The target is a DUF3601 domain-containing protein from an unclassified Mesorhizobium, possibly a single domain of it: MRIRNSGLKKVYDVYAIAVHTREDWVFKDRVIFYIAEEGQVGLSVEKLSEVEIIDNEIGQDFRFQFMRDGSGFMILSGHFTDTDHLARLMDLDHQTLIAFEAARAMHASRKKR

The starting binder is a 72-residue minibinder: SRSSRRERARKELEDFIENMDISDPEKRRQIEQKVEDVADVVEDNSLLSDALKEAILEQAVRYIIQELKEQQ

Co-folded model of the target and the binder:
């Protein structure tokens, strides 16, 4: 799955989708994309209202999980074992970040073969 | 086409439940309610495309089927 930022026209790979069931968001935007930026480590977030979806295909390795607090659900790349794994990456846990970046680099090199 | 993907996913879950011989009506209702809860949340979001709504529901059904398989 891939998205484009509306203002920058830059394309990003999506690694997770969060769908919240409550209106506790300031902007009423309940859908968040977790994206990888070229040249930056880890993930950042984009709101559904601020992106164009250019590829709606959710990869076969992606897994659905309910959020632990009951606030919604997530669809996670197969790299992540659960929502806590993603949370550790977002908190920049060192070992989690190293493993993610290694996996991302290995995936990119497979396309060059 | 969009509604057929959603209906196909729900049909797949119903067929899987029948094949597992889940005879407890309350457990069967709980499983079906989980799918309907996801569908309701997704359908209420006007910013999601129809294609993405159907893809999300398909993922939810696949997750629930996998959870049921692991309980065997």
């Amino acid at each position: 799955m891939r998205i484009r930022n509306s203002g920058l026209k830059k394309v990003y790979d999506v690694y997770a989708i969060a769908v919240h069931t409550r209106e506790d968001w300031v902007f009423k935007d309940r859908v968040i994309f977790y994206i990888a930026e070229e040249g930056q480590v880890g993930l950042s977030v984009e709101k559904l209202s601020e992106v164009e979806i250019i590829d709606n295909e959710i990869g076969q390795d992606f897994r659905f999980q309910f959020m632990r607090d009951g606030s919604g659900f997530m669809i996670l790349s197969g790299h992540f074992t659960d929502t806590d794994h993603l949370a550790r990456l977002m908190d920049l846990d060192h070992q989690t970040l190293i493993a993610f970046e290694a996996a991302r680099a290995m995936h990119a090199s497979r396309k060059k073969r | 086409s969009r509604s057929s993907r959603r209906e196909r996913a729900r049909k797949e879950l119903e067929d899987f439940i029948e094949n597992m011989d889940i005879s407890d009506p309350e457990k069967r209702r709980q499983i079906e309610q989980k799918v309907e809860d996801v569908a309701d949340v997704v359908e209420d979001n006007s910013l999601l495309s129809d294609a993405l709504k159907e893809a999300i529901l398909e993922q939810a059904v696949r997750y629930i089927i996998q959870e049921l398989k692991e309980q065997q």

The site is largely hydrophobic, with target strand residues F64, F66, F73 and I75 and loop residues T21 and I58 meeting the binder's second and third helices. The loop joining those helices reaches target L48, S49 and N56. All structures and binding effects described here are computed predictions, and none has been measured.

Each design applies one or more swaps to the parent, the best binder so far, and replaces it only by outperforming it.

## Design 1: R62L

Binder R62, on the third helix, has no lasting contact with the target. With R62L the predicted effect is neutral. Leucine finds no partner either, which probably explains why losing the charge matters so little.

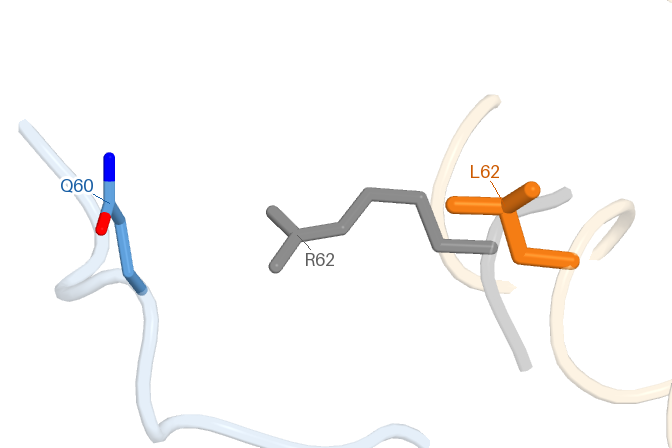
R62L beside target Q60, with the old side chain in gray, the new one in orange and the target in blue. The close-ups each come from a single predicted structure, whose polar contacts are dashed; a bond that most other predictions lack is treated as absent in the text.

## Design 2: I56V

The swap I56V shortens a third-helix side chain that rests against target F73 and I75. It is predicted to destabilize the complex, and the binder can no longer be placed reliably. Valine is only one carbon smaller, so this hydrophobic patch seems to need the full reach of isoleucine.

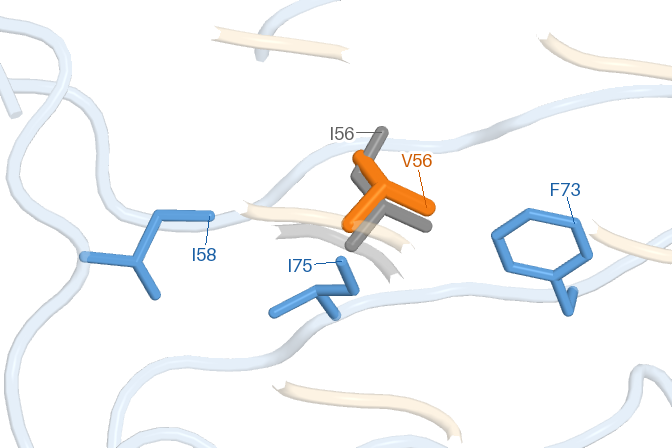
I56V with target I58, F73 and I75.

## Design 3: Y63F

Y63F removes the hydroxyl from a third-helix ring lying against target F64 and F66. Predicted binding is stronger, and this design becomes the parent. Phenylalanine keeps both partners and adds target Q65, perhaps because the ring settles more closely without a hydroxyl to accommodate.

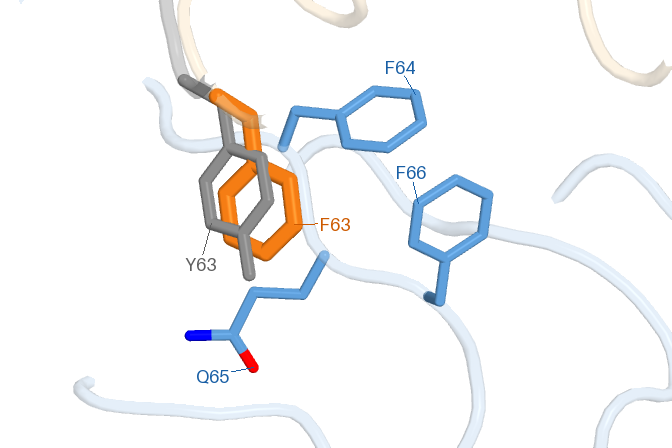
Y63F with target F64, Q65 and F66.

## Design 4: Q59L

Binder Q59, a helical turn away, touches target F64 before the swap Q59L. The modelled interface improves, and the leucine is carried forward. It contacts target I75 instead, and a nonpolar side chain plausibly suits these greasy surroundings better than an amide.

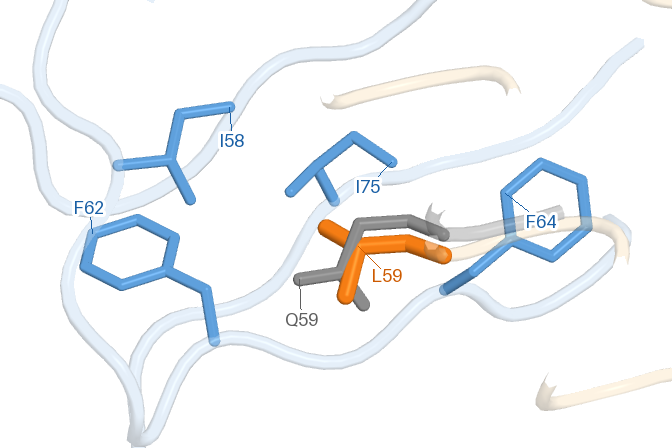
Q59L with target I58, F62, F64 and I75.

## Design 5: A55R

A55R puts a long, charged side chain in place of a third-helix alanine that meets target I58. The result is superior by the score and becomes the parent. Arginine still touches only I58. Its aliphatic stem may cover that residue more fully, but the contacts alone do not explain the gain.

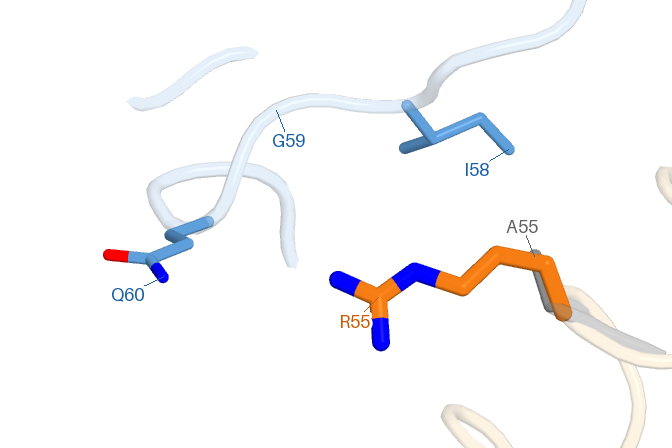
A55R with target I58, G59 and Q60.

## Design 6: L47P and L59I

L47P alters a binder loop residue that contacts target L48 and S49, while L59I alters the leucine against target I75. Predicted binding is much weaker. Proline only grazes target L48, and isoleucine keeps I75 while adding I58. Binder V41 and V42 gain contact with target F73, but binder S49 loses its hydrogen bond to target N56, and binder F63 leaves target F66. Proline may distort the loop, or the branched isoleucine may shift the helix; the effects cannot be separated.

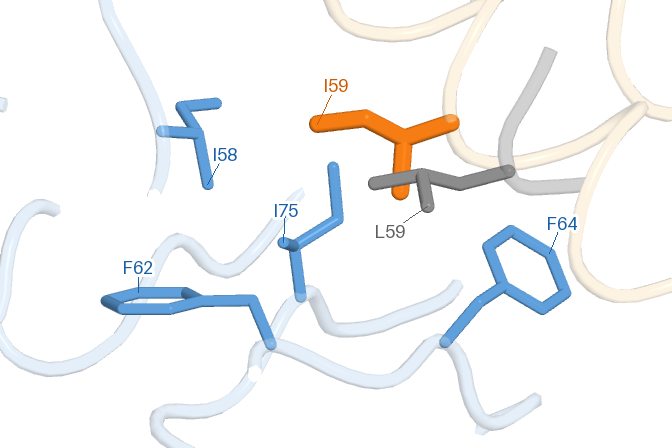
L59I with target I58, F62, F64 and I75.

## Design 7: D44Q

D44Q neutralizes a second-helix residue that has no persistent partner on the target. The score is essentially unchanged, and the parent stays. Glutamine also remains free of the target, suggesting that the negative charge is dispensable.

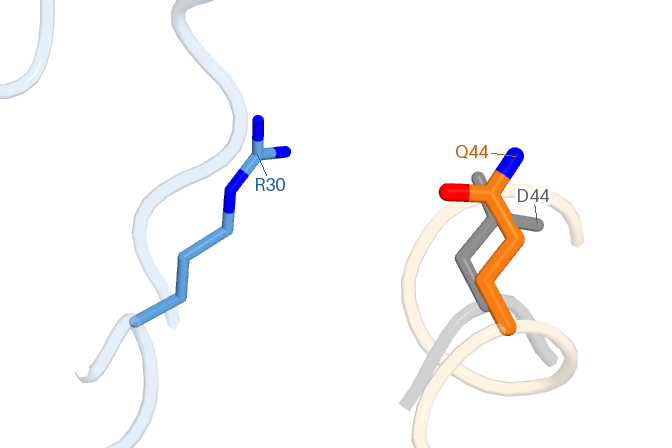
D44Q near target R30.

## Design 8: V38S, N45D, L52A and A60V

Binder V38 sits against target F64, F66 and F73, and loop residue N45 brushes target V31 and L48. On the third helix, L52 meets target M1 and I58, and A60 meets target F64. Together, V38S, N45D, L52A and A60V are predicted to destabilize the complex severely, leaving no dependable binding geometry. Lost hydrophobic surface at 38 and 52 or crowding at 60 could be responsible, but no swap is tested alone.

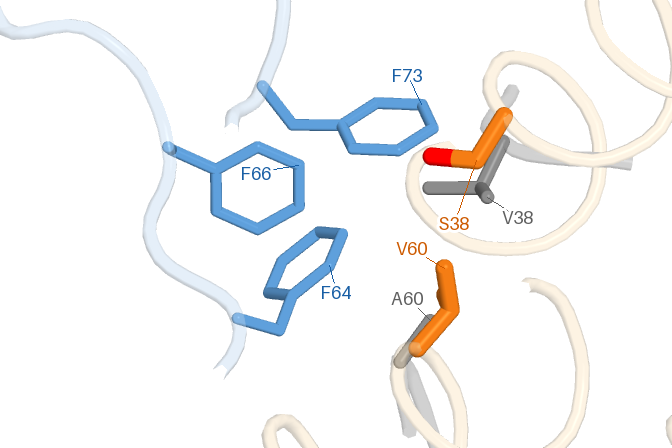
V38S and A60V with target F64, F66 and F73.

## Design 9: K34F, V38F, V41Q and D44E

These swaps all fall on the binder's second helix, where K34 touches target F66, V38 the phenylalanine cluster and V41 target T21, while D44 has no steady partner. The predicted effect is strongly negative, and the binder's position becomes uncertain. A ring at 38 may be too large for the space valine fills, although the other swaps could contribute as much.

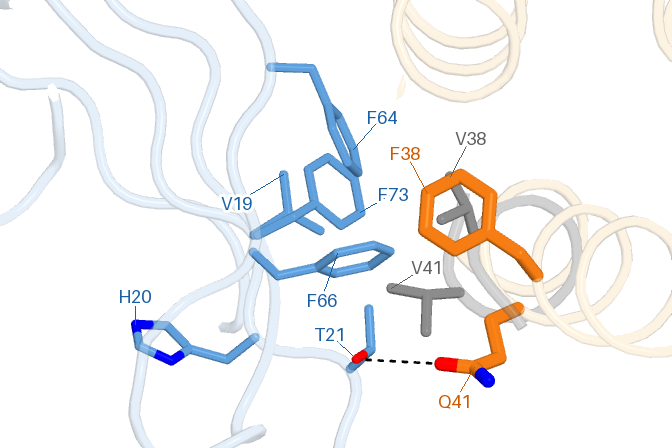
V38F and V41Q with target V19, H20, T21, F64, F66 and F73.

## Design 10: F63N

F63N replaces the binder ring spanning target F64, Q65 and F66 with a small amide. Predicted binding is about the same, so phenylalanine is retained. Asparagine touches only F64 but also hydrogen-bonds to its backbone, which may make up for the lost ring contacts.

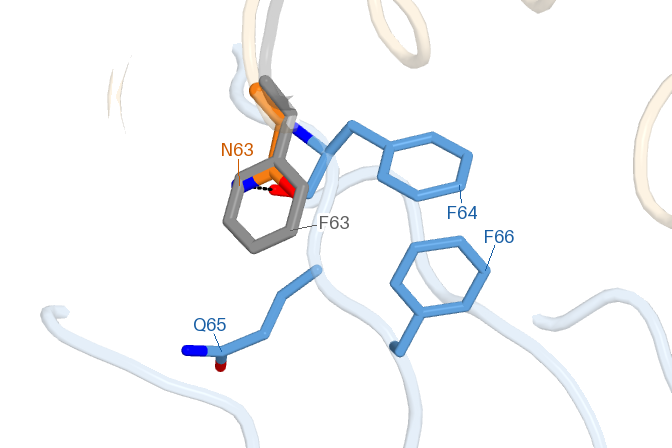
F63N with target F64, Q65 and F66.

## Design 11: L59F and F63R

L59F enlarges the binder residue at target I75, and F63R replaces the ring along target F64 to F66. The design is inferior by the score. The new phenylalanine touches target I58, F62, R63 and I75, while the arginine touches F64 and hydrogen-bonds to the backbone of target Q60 and F62.

Elsewhere, binder R55 forms a salt bridge with target E57, and binder V41 reaches target V19. However, binder L52 trades target M1 and I58 for I53, and binder S49 loses its bond to target N56. The pair seems to shift the binder, so that new contacts come at the expense of established ones.

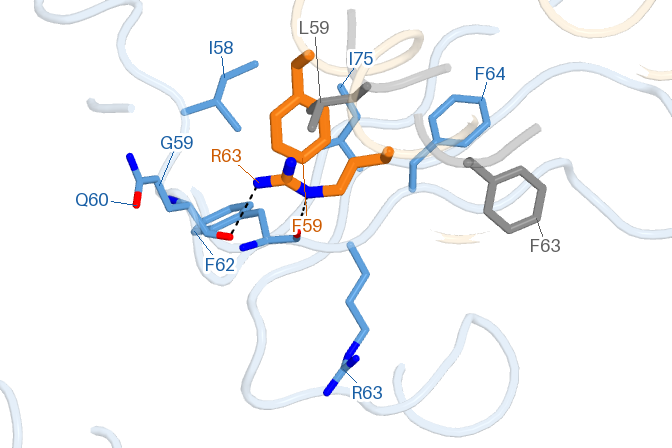
L59F and F63R with target I58, G59, Q60, F62, R63, F64 and I75.

## Design 12: V42Y

Binder V42, on the second helix, only skims target F73. With V42Y the modelled interface deteriorates sharply. Tyrosine makes no stable contact, and neighboring binder V41 moves from target T21 to F73. The ring probably does not fit and pushes the helix out of position.

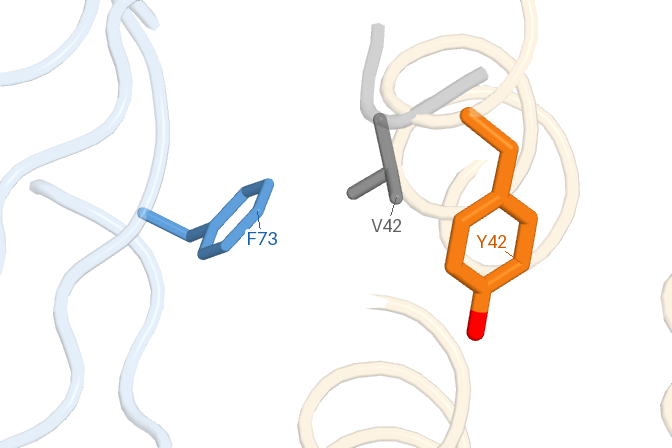
V42Y with target F73.

## Design 13: L47Y

L47Y introduces a ring where the binder loop leans on target L48 and S49. Predicted binding is weaker. Tyrosine keeps the same partners, while binder L52 loses target M1. The extra bulk may displace the loop slightly, though the contacts offer little explanation.

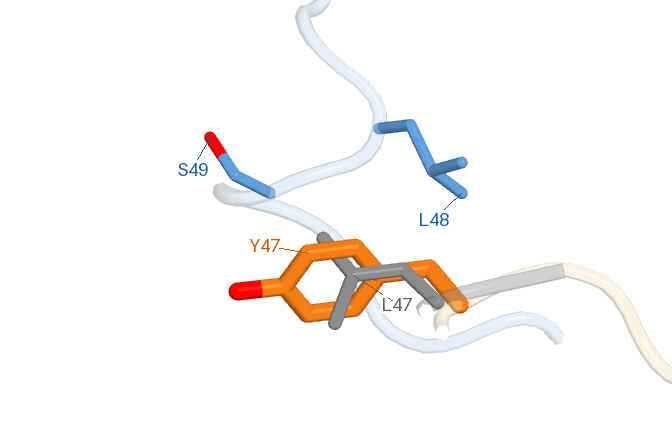
L47Y with target L48 and S49.

## Design 14: L48Y

The next loop residue, binder L48, contacts the target's own L48. The swap L48Y is far inferior by the score and yields no trustworthy placement. Tyrosine may be awkward here because its hydroxyl would point into nonpolar surroundings.

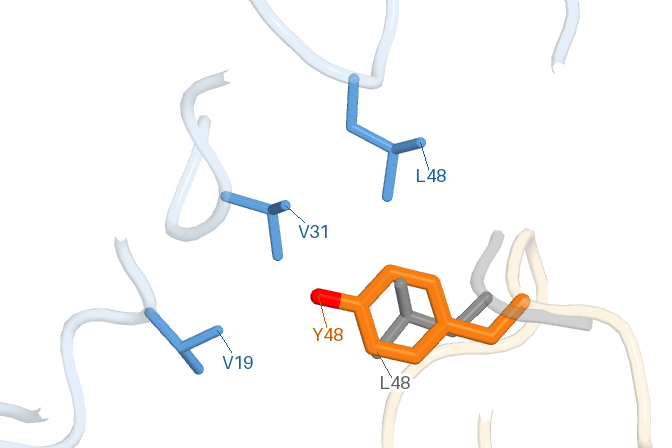
Binder L48Y with target V19, V31 and L48.

## Design 15: F63L

F63L keeps the binder residue facing target F64, Q65 and F66 hydrophobic but removes its ring. The predicted effect is strongly negative, and the binding mode becomes unclear. Hydrophobicity alone appears insufficient, since leucine offers neither the flat face of phenylalanine nor the hydrogen bond of asparagine.

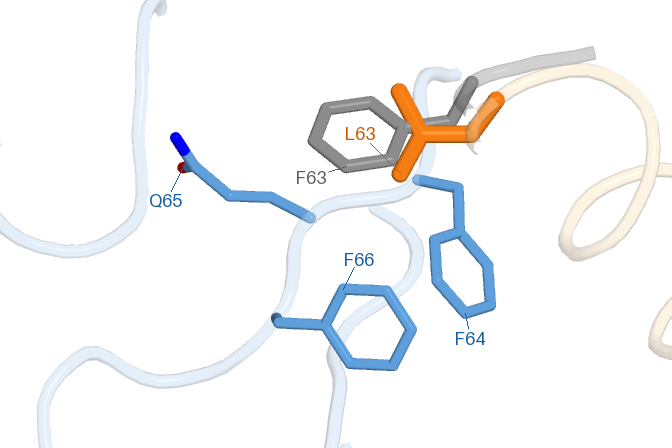
F63L with target F64, Q65 and F66.

## Design 16: V35I and D37T

Neither V35 nor D37, both on the binder's second helix, touches the target consistently. V35I and D37T together are predicted to stabilize the complex, giving a new parent. Threonine now meets target T21, while isoleucine stays clear of the target. The added contact is a plausible cause, but better packing within the binder from isoleucine cannot be excluded.

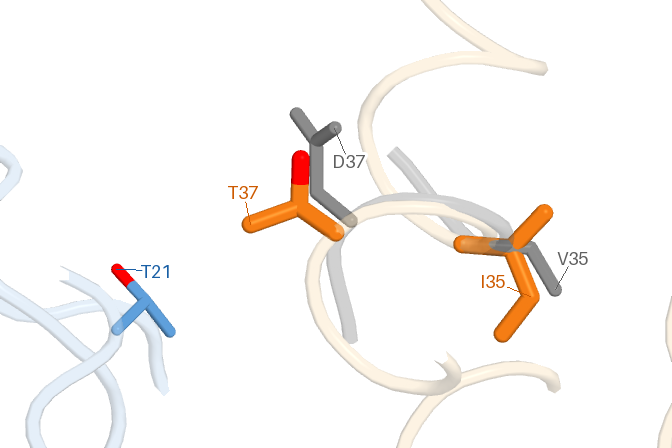
D37T and V35I with target T21.

## Design 17: K34Q

K34Q removes the charge from the second-helix residue lying against target F66. The modelled interface holds steady, and lysine is kept. Glutamine makes the same contact, which suggests that the side chain's carbon stem matters more than its tip.

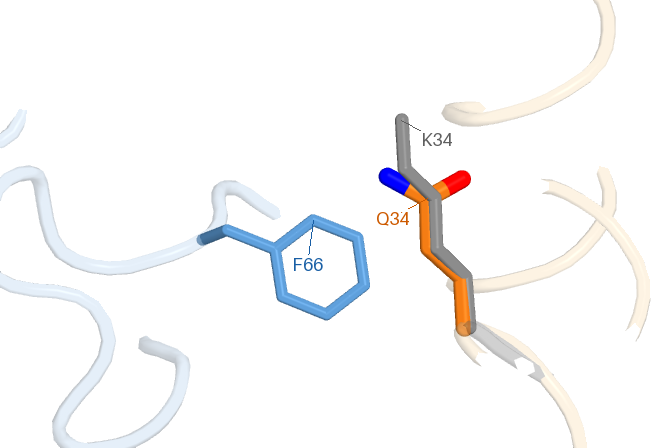
K34Q with target F66.

## Design 18: D24N, E32R, L47Q and L48F

D24N and E32R change binder residues with no regular target contact. L47Q and L48F change the loop leucines, both of which touch target L48, with L47 also reaching target S49. Predicted binding is stronger, and all four swaps enter the parent.

Binder Q47 contacts target L48 and I53 and hydrogen-bonds to the backbone of V51 and I53, while binder F48 lies against target V31 and I53. Binder S49 now bonds to target N56 through its backbone, and binder V41 and V42 engage target V19 and F73, respectively. The loop seems better anchored on the target strand, and the fit of F48 suggests that tyrosine's difficulty was its hydroxyl. Still, the context differs, and no single swap can take the credit.

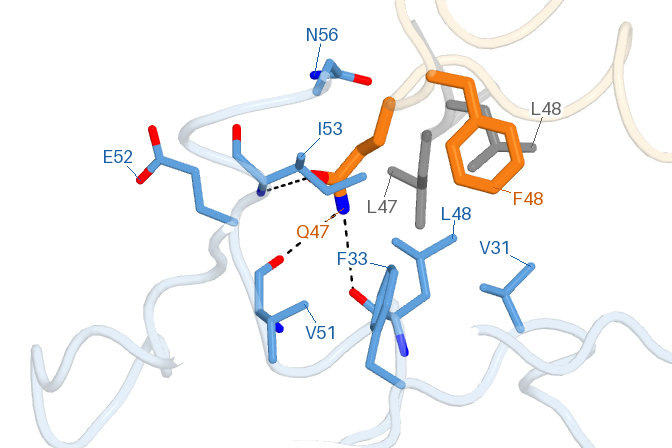
Binder L47Q and L48F with target V31, F33, L48, V51, E52, I53 and N56.

## Design 19: D44R

D44R reverses the charge of a second-helix residue that still lacks a steady target partner. The modelled interface deteriorates. Arginine comes close to target R30, and binder V41 loses target V19. Because neutral glutamine is tolerated here, repulsion between the arginines is the likely cause.

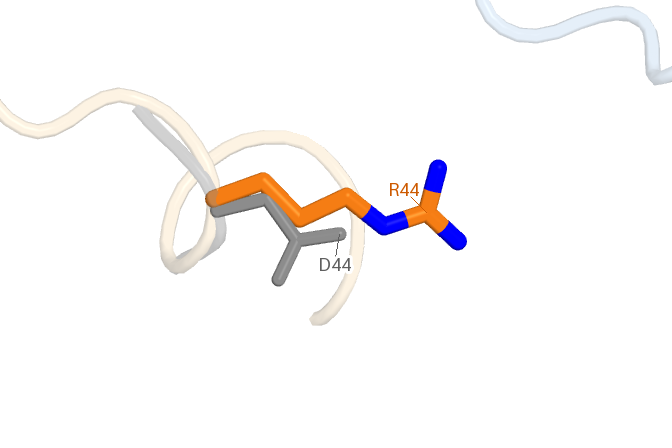
D44R, with no target residue near enough to be drawn.

## The best design and what the target favors

The best binder is design 18, which carries D24N, E32R, V35I, D37T, L47Q, L48F, A55R, Q59L and Y63F. Its interface is modelled with confidence, and its predicted binding is much stronger than that of the starting binder.

Its sequence is: SRSSRRERARKELEDFIENMDISNPEKRRQIRQKIETVADVVEDNSQFSDALKERILELAVRFIIQELKEQQ

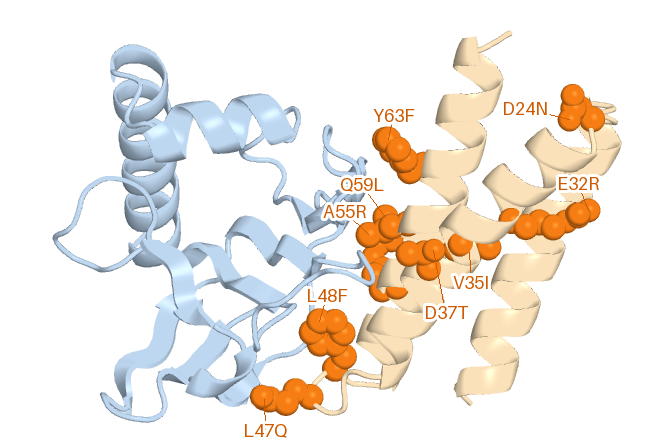
The final complex, with the target in pale blue, the binder in pale orange and the side chains that differ from the start as orange spheres.

The predictions favor closely fitted hydrophobic residues over target F64, F66, F73 and I75, supplied by binder V38, V42, I56, A60, F63 and I64. Position 56 prefers isoleucine to valine, and position 63 suits phenylalanine, with a hydrogen-bonding asparagine as a comparable alternative. Leucine is preferred to glutamine at 59, although it has no steady contact in the final model. Binder L52 and R55 cover target I58, T37 and V41 meet target T21, and either lysine or glutamine at 34 serves against target F66.

In the binder loop, the favored combination is a glutamine at 47 that bonds to the target backbone, a nonpolar ring at 48 against target V31 and I53, and S49 bonded to target N56.

The predictions argue against tyrosine at 42, 47 or 48, leucine at 63, and a positive charge at 44 near target R30. Proline at 47 and replacements at 38, 41, 52 or 60 also call for caution, though they fare poorly only in combinations that leave their individual effects unknown.